# Designing a minibinder for a positively charged patch of YoeB

An arginine on a loop of YoeB, a bacterial endoribonuclease, offers a binder both a positive charge to pair with and a long side chain to lean against. Nearby sit a leucine and a helix rich in lysine and arginine. Our starting design against this site is a 93-residue minibinder.

Target sequence: MPIDFLDEAWEEYIAWQNEDRKTVKRINHIILSINRDGLDKGLGRPEHLKYQDGWSSRINSKDRLVYAMKDSHLIIVACKNHYK

Starting binder: EKIELSKMSEDEAINALDELGEEVIRKLGVNPEDLDVVAIPDRQDGKGLFALVISGNIPKSLTKELLLREFAKYGEVSAEEKRGILIFRFVRN

Backbone model:
């Protein structure tokens, strides 16, 4: 399944590679689990966003992976900080 | 000795499970730096609180069953293998 990072999500992902390699591995495993099991059944306690067409999974206590499916692509919206 | 995950913050539990995973792998004679060993929050729909995920070039001697036996000493855990990735789901204890 094709995976697209929005520009800001990509910058956050790259920043994690320089800040905390374990966080990168956590993000990778969440993404793999979404691809295998679906948007709502992956690792990280996936929750449907109340006011947005998308999903949020926990990376750690502070950070969320925000994603959506569009045109058979998994769109990564954010991978640092909790969305507001 | 059991790990009391329910008495820890999420960060504390993740760190404790990261360390446990690496400790068990070392005890079994494998360098955990040769693998990807990470803990992550787990599914909301069941009994699991955290998953310890092991991937990479996993030696044949390091079986799902052997690891499950070791991790079970620390709490209630189930094991799953999908596409070469081992997943150990720890539930509240």
């Amino acid at each position: 399944m094709p995976i697209d990072f929005l520009d800001e999500a990509w910058e956050e992902y790259i920043a994690w590679q320089n800040e905390d390699r374990k966080t990168v591995k956590r993000i990778n495993h969440i993404i793999l689990s979404i691809n295998r099991d679906g948007l709502d059944k992956g690792l990280g306690r996936p929750e449907h966003l109340k006011y947005q067409d998308g999903w949020s999974s926990r990376i750690n206590s502070k950070d969320r992976l925000v994603y959506a499916m569009k045109d058979s692509h998994l769109i990564i919206v954010a991978c640092k900080n909790h969305y507001k | 000795e059991k790990i009391e995950l329910s008495k820890m913050s999420e960060d504390e539990a993740i760190n404790a499970l990261d360390e446990l995973g690496e400790e068990v792998i070392r005890k079994l004679g494998v360098n955990p730096e040769d693998l990807d060993v990470v803990a992550i929050p787990d599914r909301q729909d069941g009994k699991g609180l955290f998953a310890l995920v092991i991937s990479g070039n996993i030696p044949k001697s390091l079986t799902k069953e052997l690891l499950l036996r070791e991790f079970a000493k620390y709490g209630e855990v189930s094991a799953e293998e999908k596409r070469g990735i081992l997943i150990f789901r720890f539930v509240r204890n």

Every structure and binding outcome here comes from computation, not from experiment. Each step mutates the parent sequence, meaning the best binder so far, and only improvements carry forward.

## Val37 to Met, Ile85 to Gln

With Val37 to Met and Ile85 to Gln in place, predicted binding is far weaker than for the parent sequence. Val37, on the binder's first strand, hydrogen-bonds through its backbone to target Lys22, while Ile85 only grazes target Arg36. The variant has no reliable bound structure, leaving the cause unclear.

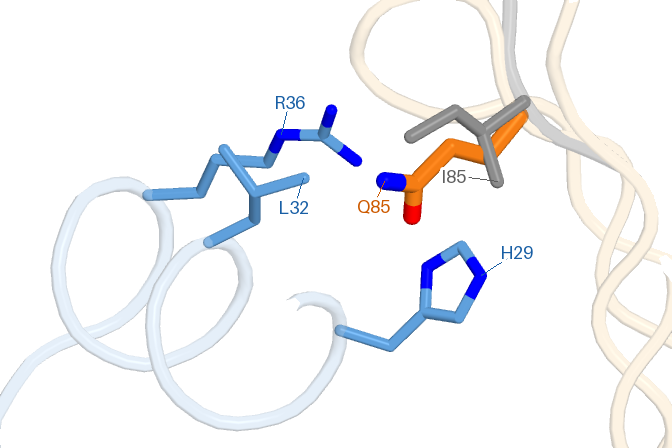
Ile85 to Gln overlaid on the parent's pose, with the old side chain gray, the new one orange, and target His29, Leu32 and Arg36 blue. In every panel, a dashed line is a polar contact in that particular model; only those that persist from model to model count as bonds in the text.

## Glu10 to Asn, Lys82 to Phe

Our model suggests that Glu10 to Asn with Lys82 to Phe severely hinders recognition. Glu10, on the binder's first helix, forms salt bridges with target Arg45 and Arg58, while third-strand Lys82 pairs with target Asp37. Neutral replacements cannot supply these charge pairs, which may be why no convincing complex emerges.

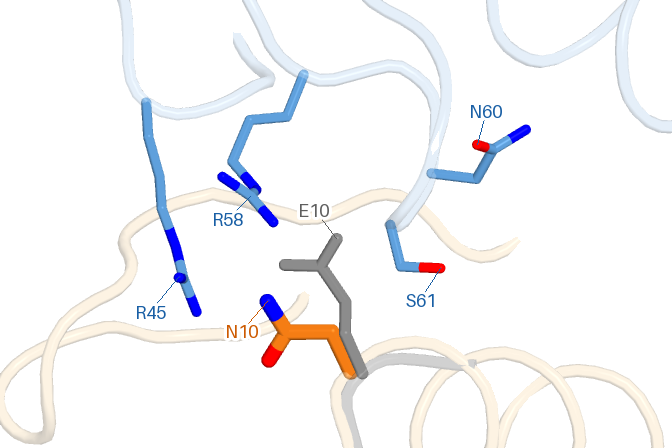
Glu10 to Asn overlaid on the parent's pose, beside target Arg45, Arg58, Asn60 and Ser61.

## Glu10 to Lys, Arg89 to Val

Carrying Glu10 to Lys and Arg89 to Val, the binder is expected to attach much less firmly. Its placement is uncertain, but lysine would plausibly repel the arginines that glutamate attracts. Arg89, on the fourth strand, only brushes target Leu43, though its loss could also contribute.

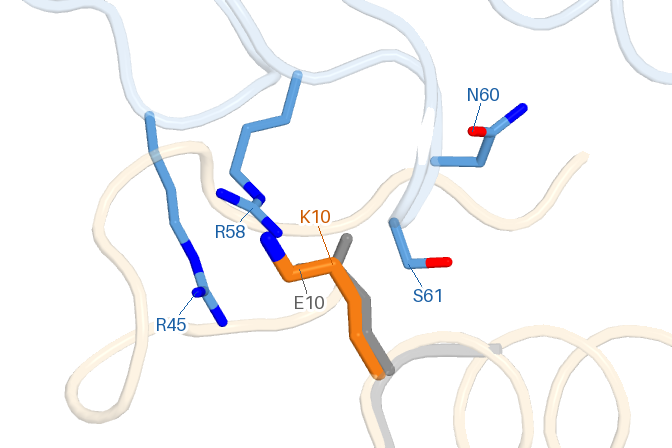
Glu10 to Lys overlaid on the parent's pose, beside target Arg45, Arg58, Asn60 and Ser61.

## Glu22 to Asp, Leu49 to Val

Against the parent sequence, Glu22 to Asp with Leu49 to Val is predicted to bind more strongly, and both mutations carry forward. The shorter acid on the first helix keeps its salt bridge to target Lys22. Second-strand position 49 loses a steady backbone hydrogen bond to target Arg45, so the contacts do not explain the gain.

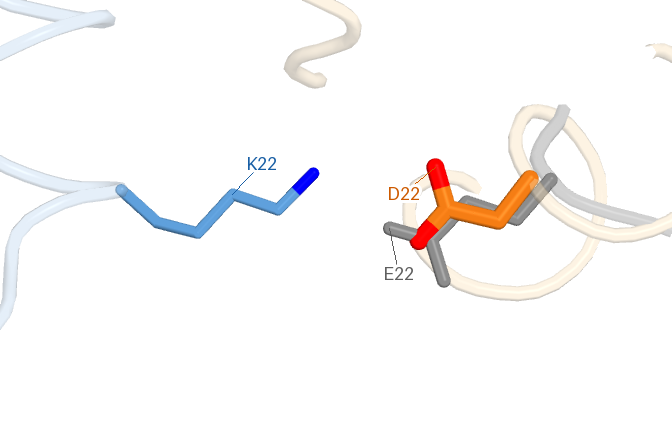
Glu22 to Asp beside target Lys22.

## Asp18 to Glu, Arg83 to Asp

Incorporating Asp18 to Glu and Arg83 to Asp sharply reduces predicted affinity. Asp18, on the first helix, rests against target Lys22 and pairs with target Arg26, while loop residue Arg83 skims target Arg36. The variant cannot be placed reliably, and neither mutation can be singled out.

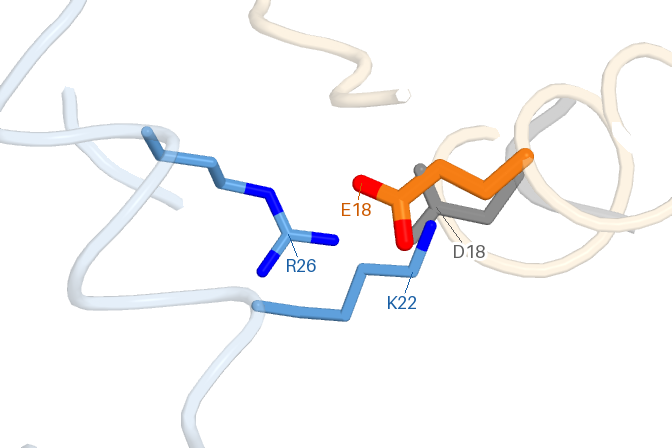
Asp18 to Glu overlaid on the parent's pose, beside target Lys22 and Arg26.

## Val38 to Tyr, Ala39 to Asp

With Val38 to Tyr and Ala39 to Asp in place, modelled binding is far weaker. In the parent, Val38 nestles against the target's Lys25, Arg26 and His29, and Ala39's backbone hydrogen-bonds to that arginine. Larger side chains may crowd this meeting of strand and helix, though there is no dependable structure to check.

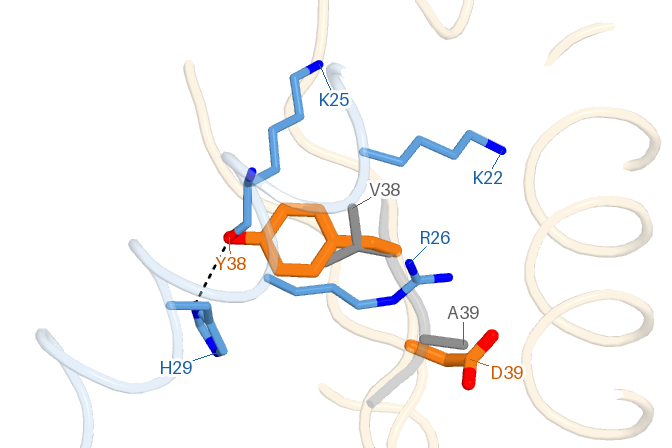
Val38 to Tyr and Ala39 to Asp with target Lys22, Lys25, Arg26 and His29.

## Asp18 to Glu, Asp36 to Val

Our model suggests that Asp18 to Glu with Asp36 to Val greatly hinders recognition, leaving no well-defined complex. Position 18 keeps its charge, but valine cannot reproduce the salt bridge from first-strand Asp36 to target Lys25. That loss is a plausible cause, although the longer acid at 18 remains a suspect.

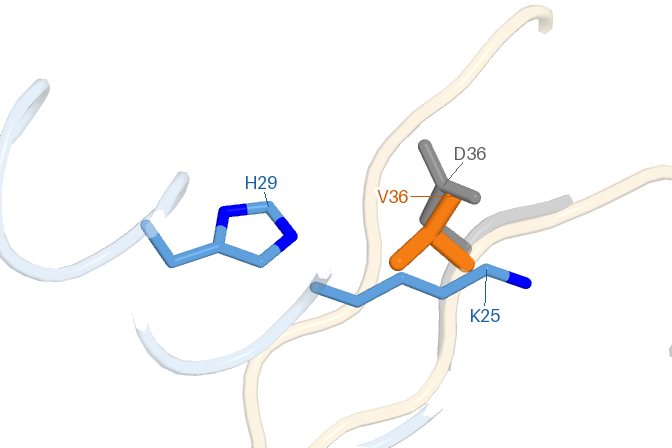
Asp36 to Val overlaid on the parent's pose, beside target Lys25 and His29.

## Ile14 to Gln, Ile40 to Thr

Carrying Ile14 to Gln and Ile40 to Thr, the binder is predicted to attach much less firmly. First-strand Ile40 fits against the target's Arg26, Ile30 and Leu43, whereas the smaller, more polar threonine reaches only Leu43. On the binder's helix, Gln14 leaves target Asn60 to touch target Arg26 and hydrogen-bond to the backbone of target Ile59. These contacts apparently cannot offset the lost packing and other losses, including binder Ser55's hydrogen bond to target His29.

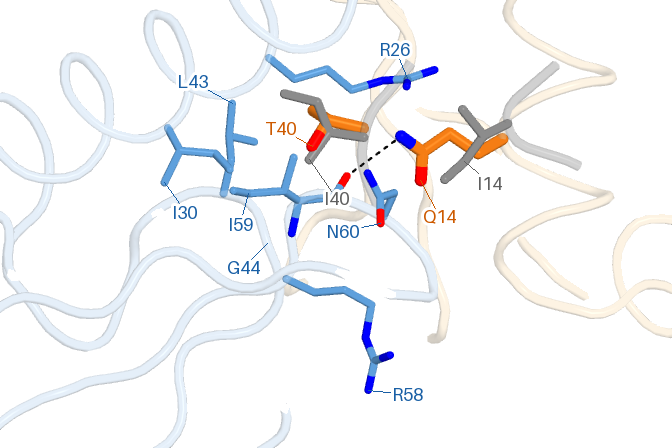
Ile40 to Thr and Ile14 to Gln with target Arg26, Ile30, Leu43, Ile59 and Asn60.

## Ile40 to Gln, Arg83 to Trp

Compared with the parent sequence, Ile40 to Gln with Arg83 to Trp is about equivalent in predicted binding, so neither is kept. Gln40 lies against the target's Arg26 and His29, giving up Ile30 and Leu43. Trp83 spreads over the target's Leu32, Ser33, Arg36 and Asp37, where arginine made little contact. A gain at one site may be masking a loss at the other.

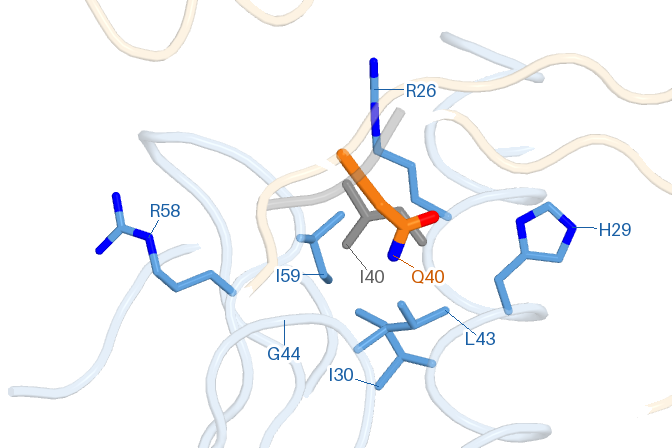
Ile40 to Gln with target Arg26, His29, Ile30 and Leu43.

## Glu10 to Pro, Lys82 to Gly

Incorporating Glu10 to Pro and Lys82 to Gly is expected to cut affinity steeply, and no trustworthy complex results. The binder gives up charges that pair with the target's Arg45, Arg58 and Asp37. Proline may also distort its helix, and glycine may loosen its strand.

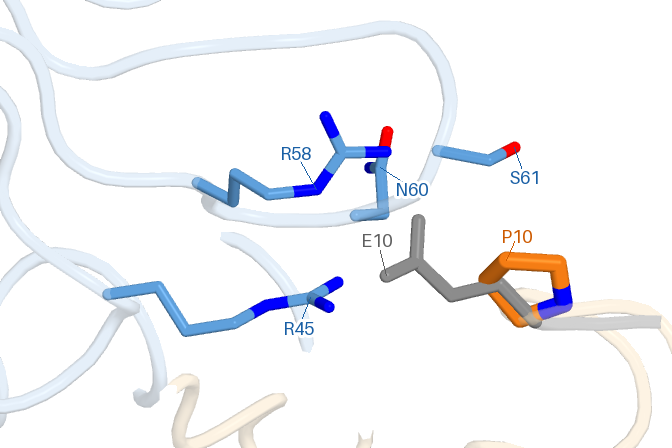
Glu10 to Pro overlaid on the parent's pose, beside target Arg45, Arg58, Asn60 and Ser61.

## Asp18 to Glu, Arg43 to Glu

With Asp18 to Glu and Arg43 to Glu in place, predicted binding is about the same, and the parent sequence stays. Glu18 still pairs with target Arg26, and either residue at 43 only grazes target Arg45. Binder Asp22 loses its salt bridge, while Ile85 gains contact with target His29. Glutamate at 18 can thus be tolerated, suggesting that its earlier losses depend on the accompanying mutations.

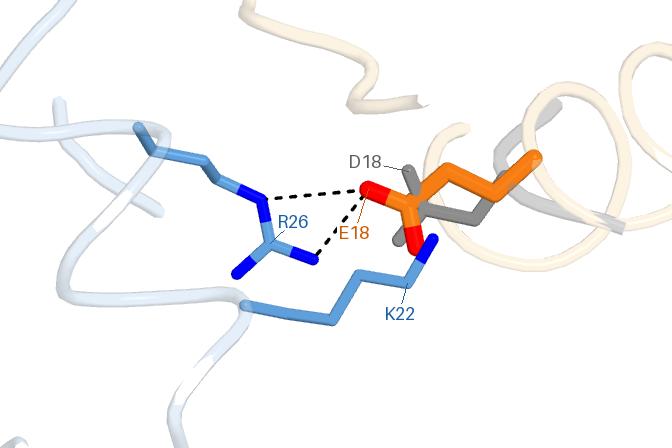
Asp18 to Glu beside target Lys22 and Arg26.

## Gly48 to Glu, Arg83 to Asp

Our model suggests that Gly48 to Glu with Arg83 to Asp greatly enhances recognition, and both join the parent sequence. Second-strand Gly48 has no lasting contact, but glutamate lies along target Arg45 and forms a salt bridge with it. Position 83 still only skims target Arg36, making Glu48 the likelier contributor, though it is not tested alone. Hydrogen bonds also appear from binder Leu35's backbone to target Lys25 and from binder Asp36 to target His29.

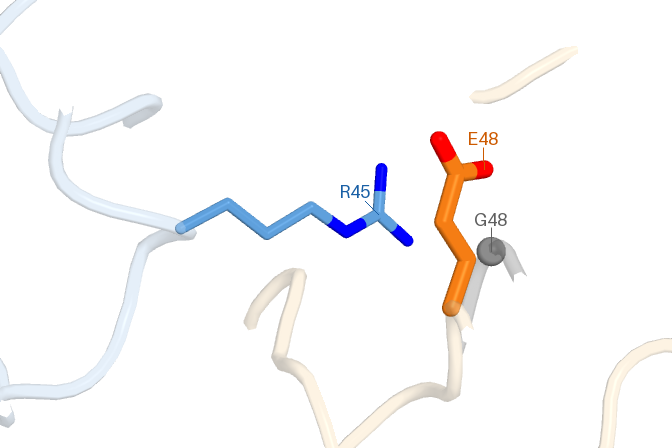
Gly48 to Glu beside target Arg45.

## Ile14 to Met, Lys82 to Glu

Carrying Ile14 to Met and Lys82 to Glu, the binder is expected to attach less firmly. Met14 keeps contact with target Asn60 and adds target Arg26, while position 82 switches its salt bridge from the target's Asp37 to Arg36. The cost may lie elsewhere: binder Asp22's salt bridge and both newly gained hydrogen bonds disappear.

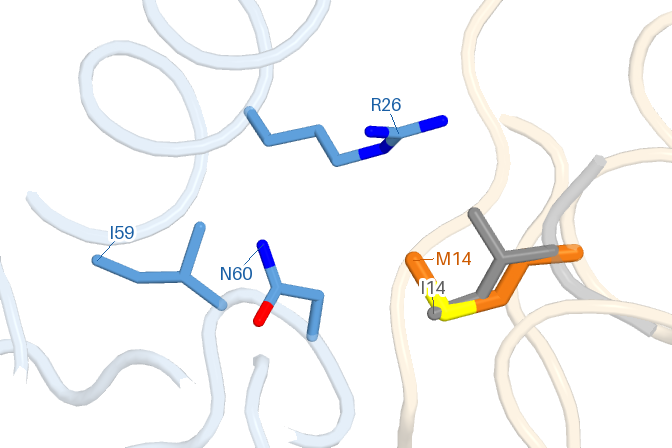
Ile14 to Met with target Arg26, Ile59 and Asn60.

## Asp18 to Gly, Val38 to Ala

Against the parent sequence, Asp18 to Gly with Val38 to Ala gives far weaker computed binding. Glycine forfeits the salt bridge to target Arg26 and may destabilize the binder's helix. Ala38 still touches target Lys25, but binder Asp36 loses its hold on the target's Lys25 and His29, so the damage seems to spread.

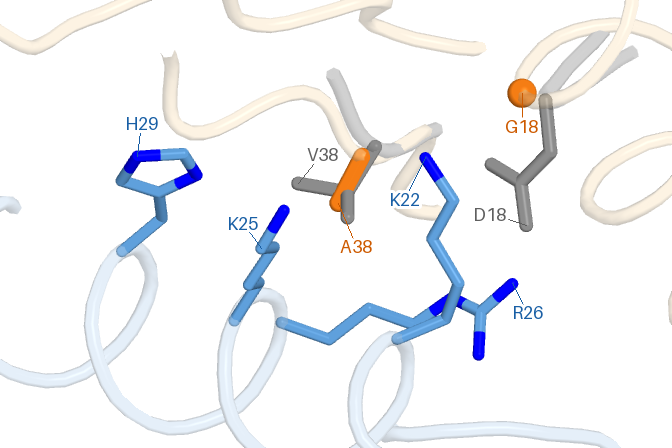
Val38 to Ala and Asp18 to Gly with target Lys22, Lys25, Arg26 and His29.

## Phe50 to Trp, Val53 to Leu

Incorporating Phe50 to Trp and Val53 to Leu, both on the second strand, reduces predicted affinity. Either ring at 50 scarcely reaches target Arg45, while Leu53 keeps target His29 and adds target Leu43. However, salt bridges from binder Glu10 to target Arg45 and binder Asp36 to target Lys25 vanish, perhaps because the added bulk shifts the fit.

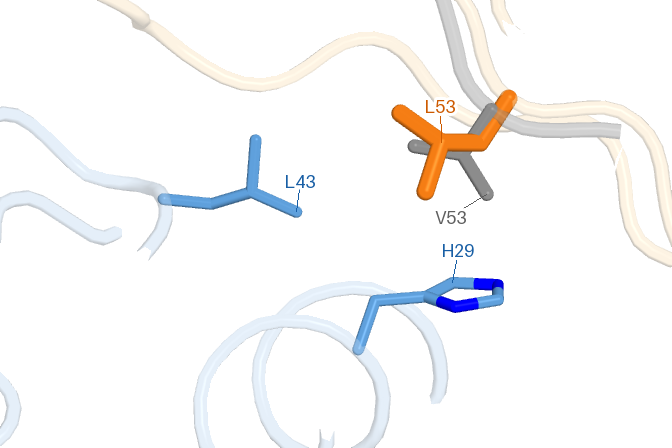
Val53 to Leu with target His29 and Leu43.

## Glu10 to Trp, Phe50 to Gln

With Glu10 to Trp and Phe50 to Gln in place, modelled binding is far weaker and the binder's position is unresolved. Tryptophan cannot replace the acid's salt bridges to the target's Arg45 and Arg58. Phe50 makes little target contact, though it might support the binder's fold.

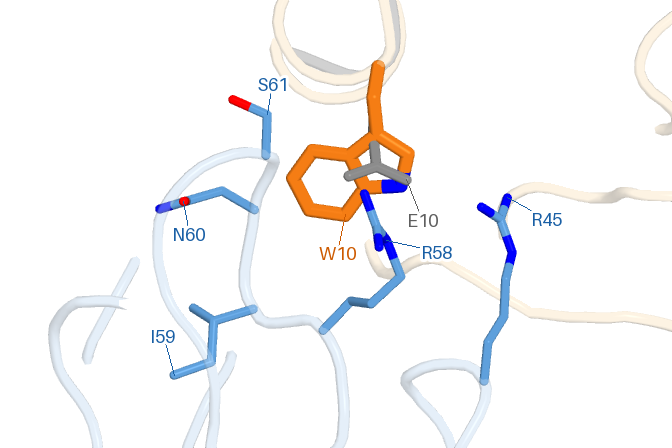
Glu10 to Trp overlaid on the parent's pose, beside target Arg45, Arg58, Asn60 and Ser61.

## Ile14 to Val, Asp42 to Met

Our model suggests that Ile14 to Val with Asp42 to Met severely hinders recognition, yielding no credible complex. In the parent, Ile14 touches target Asn60, while first-strand Asp42 rests on target Leu43 and hydrogen-bonds through its backbone to target Arg45. Reduced packing or the loss of an acid near that arginine could be responsible.

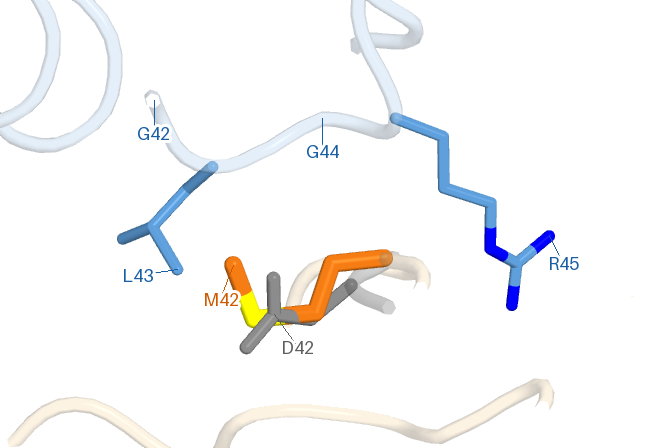
Asp42 to Met overlaid on the parent's pose, beside target Gly42, Leu43, Gly44 and Arg45.

## Asp18 to Tyr, Ile40 to Trp

Carrying Asp18 to Tyr and Ile40 to Trp, the binder is predicted to attach much less firmly, with no clear bound arrangement. Both original residues contact target Arg26. Tyrosine removes that arginine's charge partner, and two large rings probably crowd it.

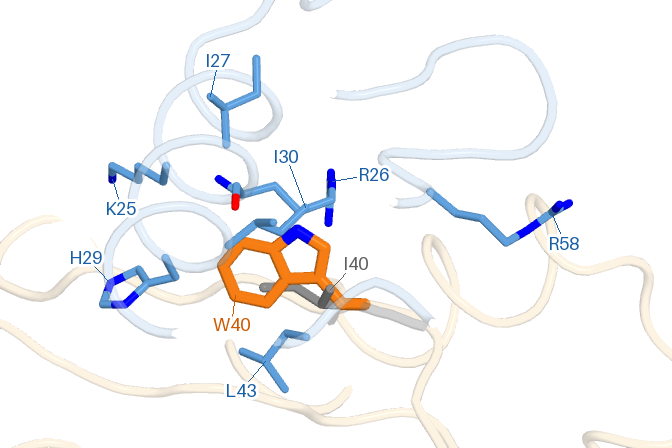
Ile40 to Trp overlaid on the parent's pose, beside target Arg26, His29, Ile30 and Leu43.

## What YoeB wants from a binder

The best design combines Glu22 to Asp, Gly48 to Glu, Leu49 to Val and Arg83 to Asp. Its interface is confidently modelled, and its predicted binding is far stronger than the starting binder's.

Best sequence: EKIELSKMSEDEAINALDELGDEVIRKLGVNPEDLDVVAIPDRQDGKEVFALVISGNIPKSLTKELLLREFAKYGEVSAEEKDGILIFRFVRN

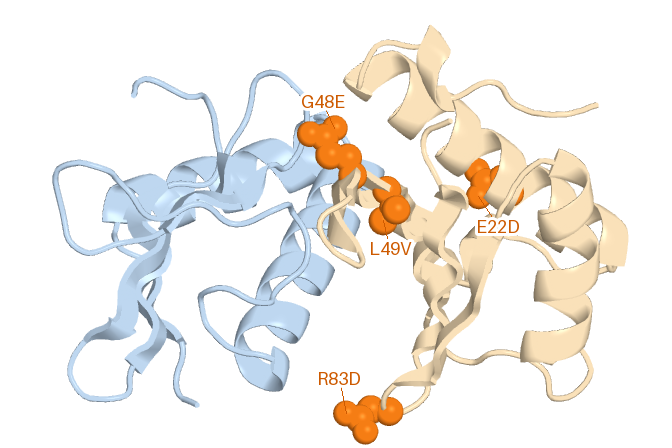
The final complex, with the target pale blue, the binder pale orange and side chains that differ from the start as orange spheres.

The predictions favor acids facing the target's positive charges: binder Glu10 against Arg45 and Arg58, Glu48 against Arg45, an acid at 18 against Arg26, Asp22 against Lys22, and Asp36 against Lys25. Binder Lys82 supplies the opposite charge for target Asp37.

Between these pairs, they favor medium-sized nonpolar side chains at binder Ile14, Val38, Ile40 and Val53. The first strand lies close enough for its backbone to hydrogen-bond to the target's Lys22, Arg26, Gly44 and Arg45.

The predictions disfavor removing the acids at binder positions 10, 18, 36 and 42, or putting large rings at 38 and 40. Added packing also looks like a poor trade when it costs salt bridges. Because every mutation comes with a partner, these preferences remain inferences from pairs.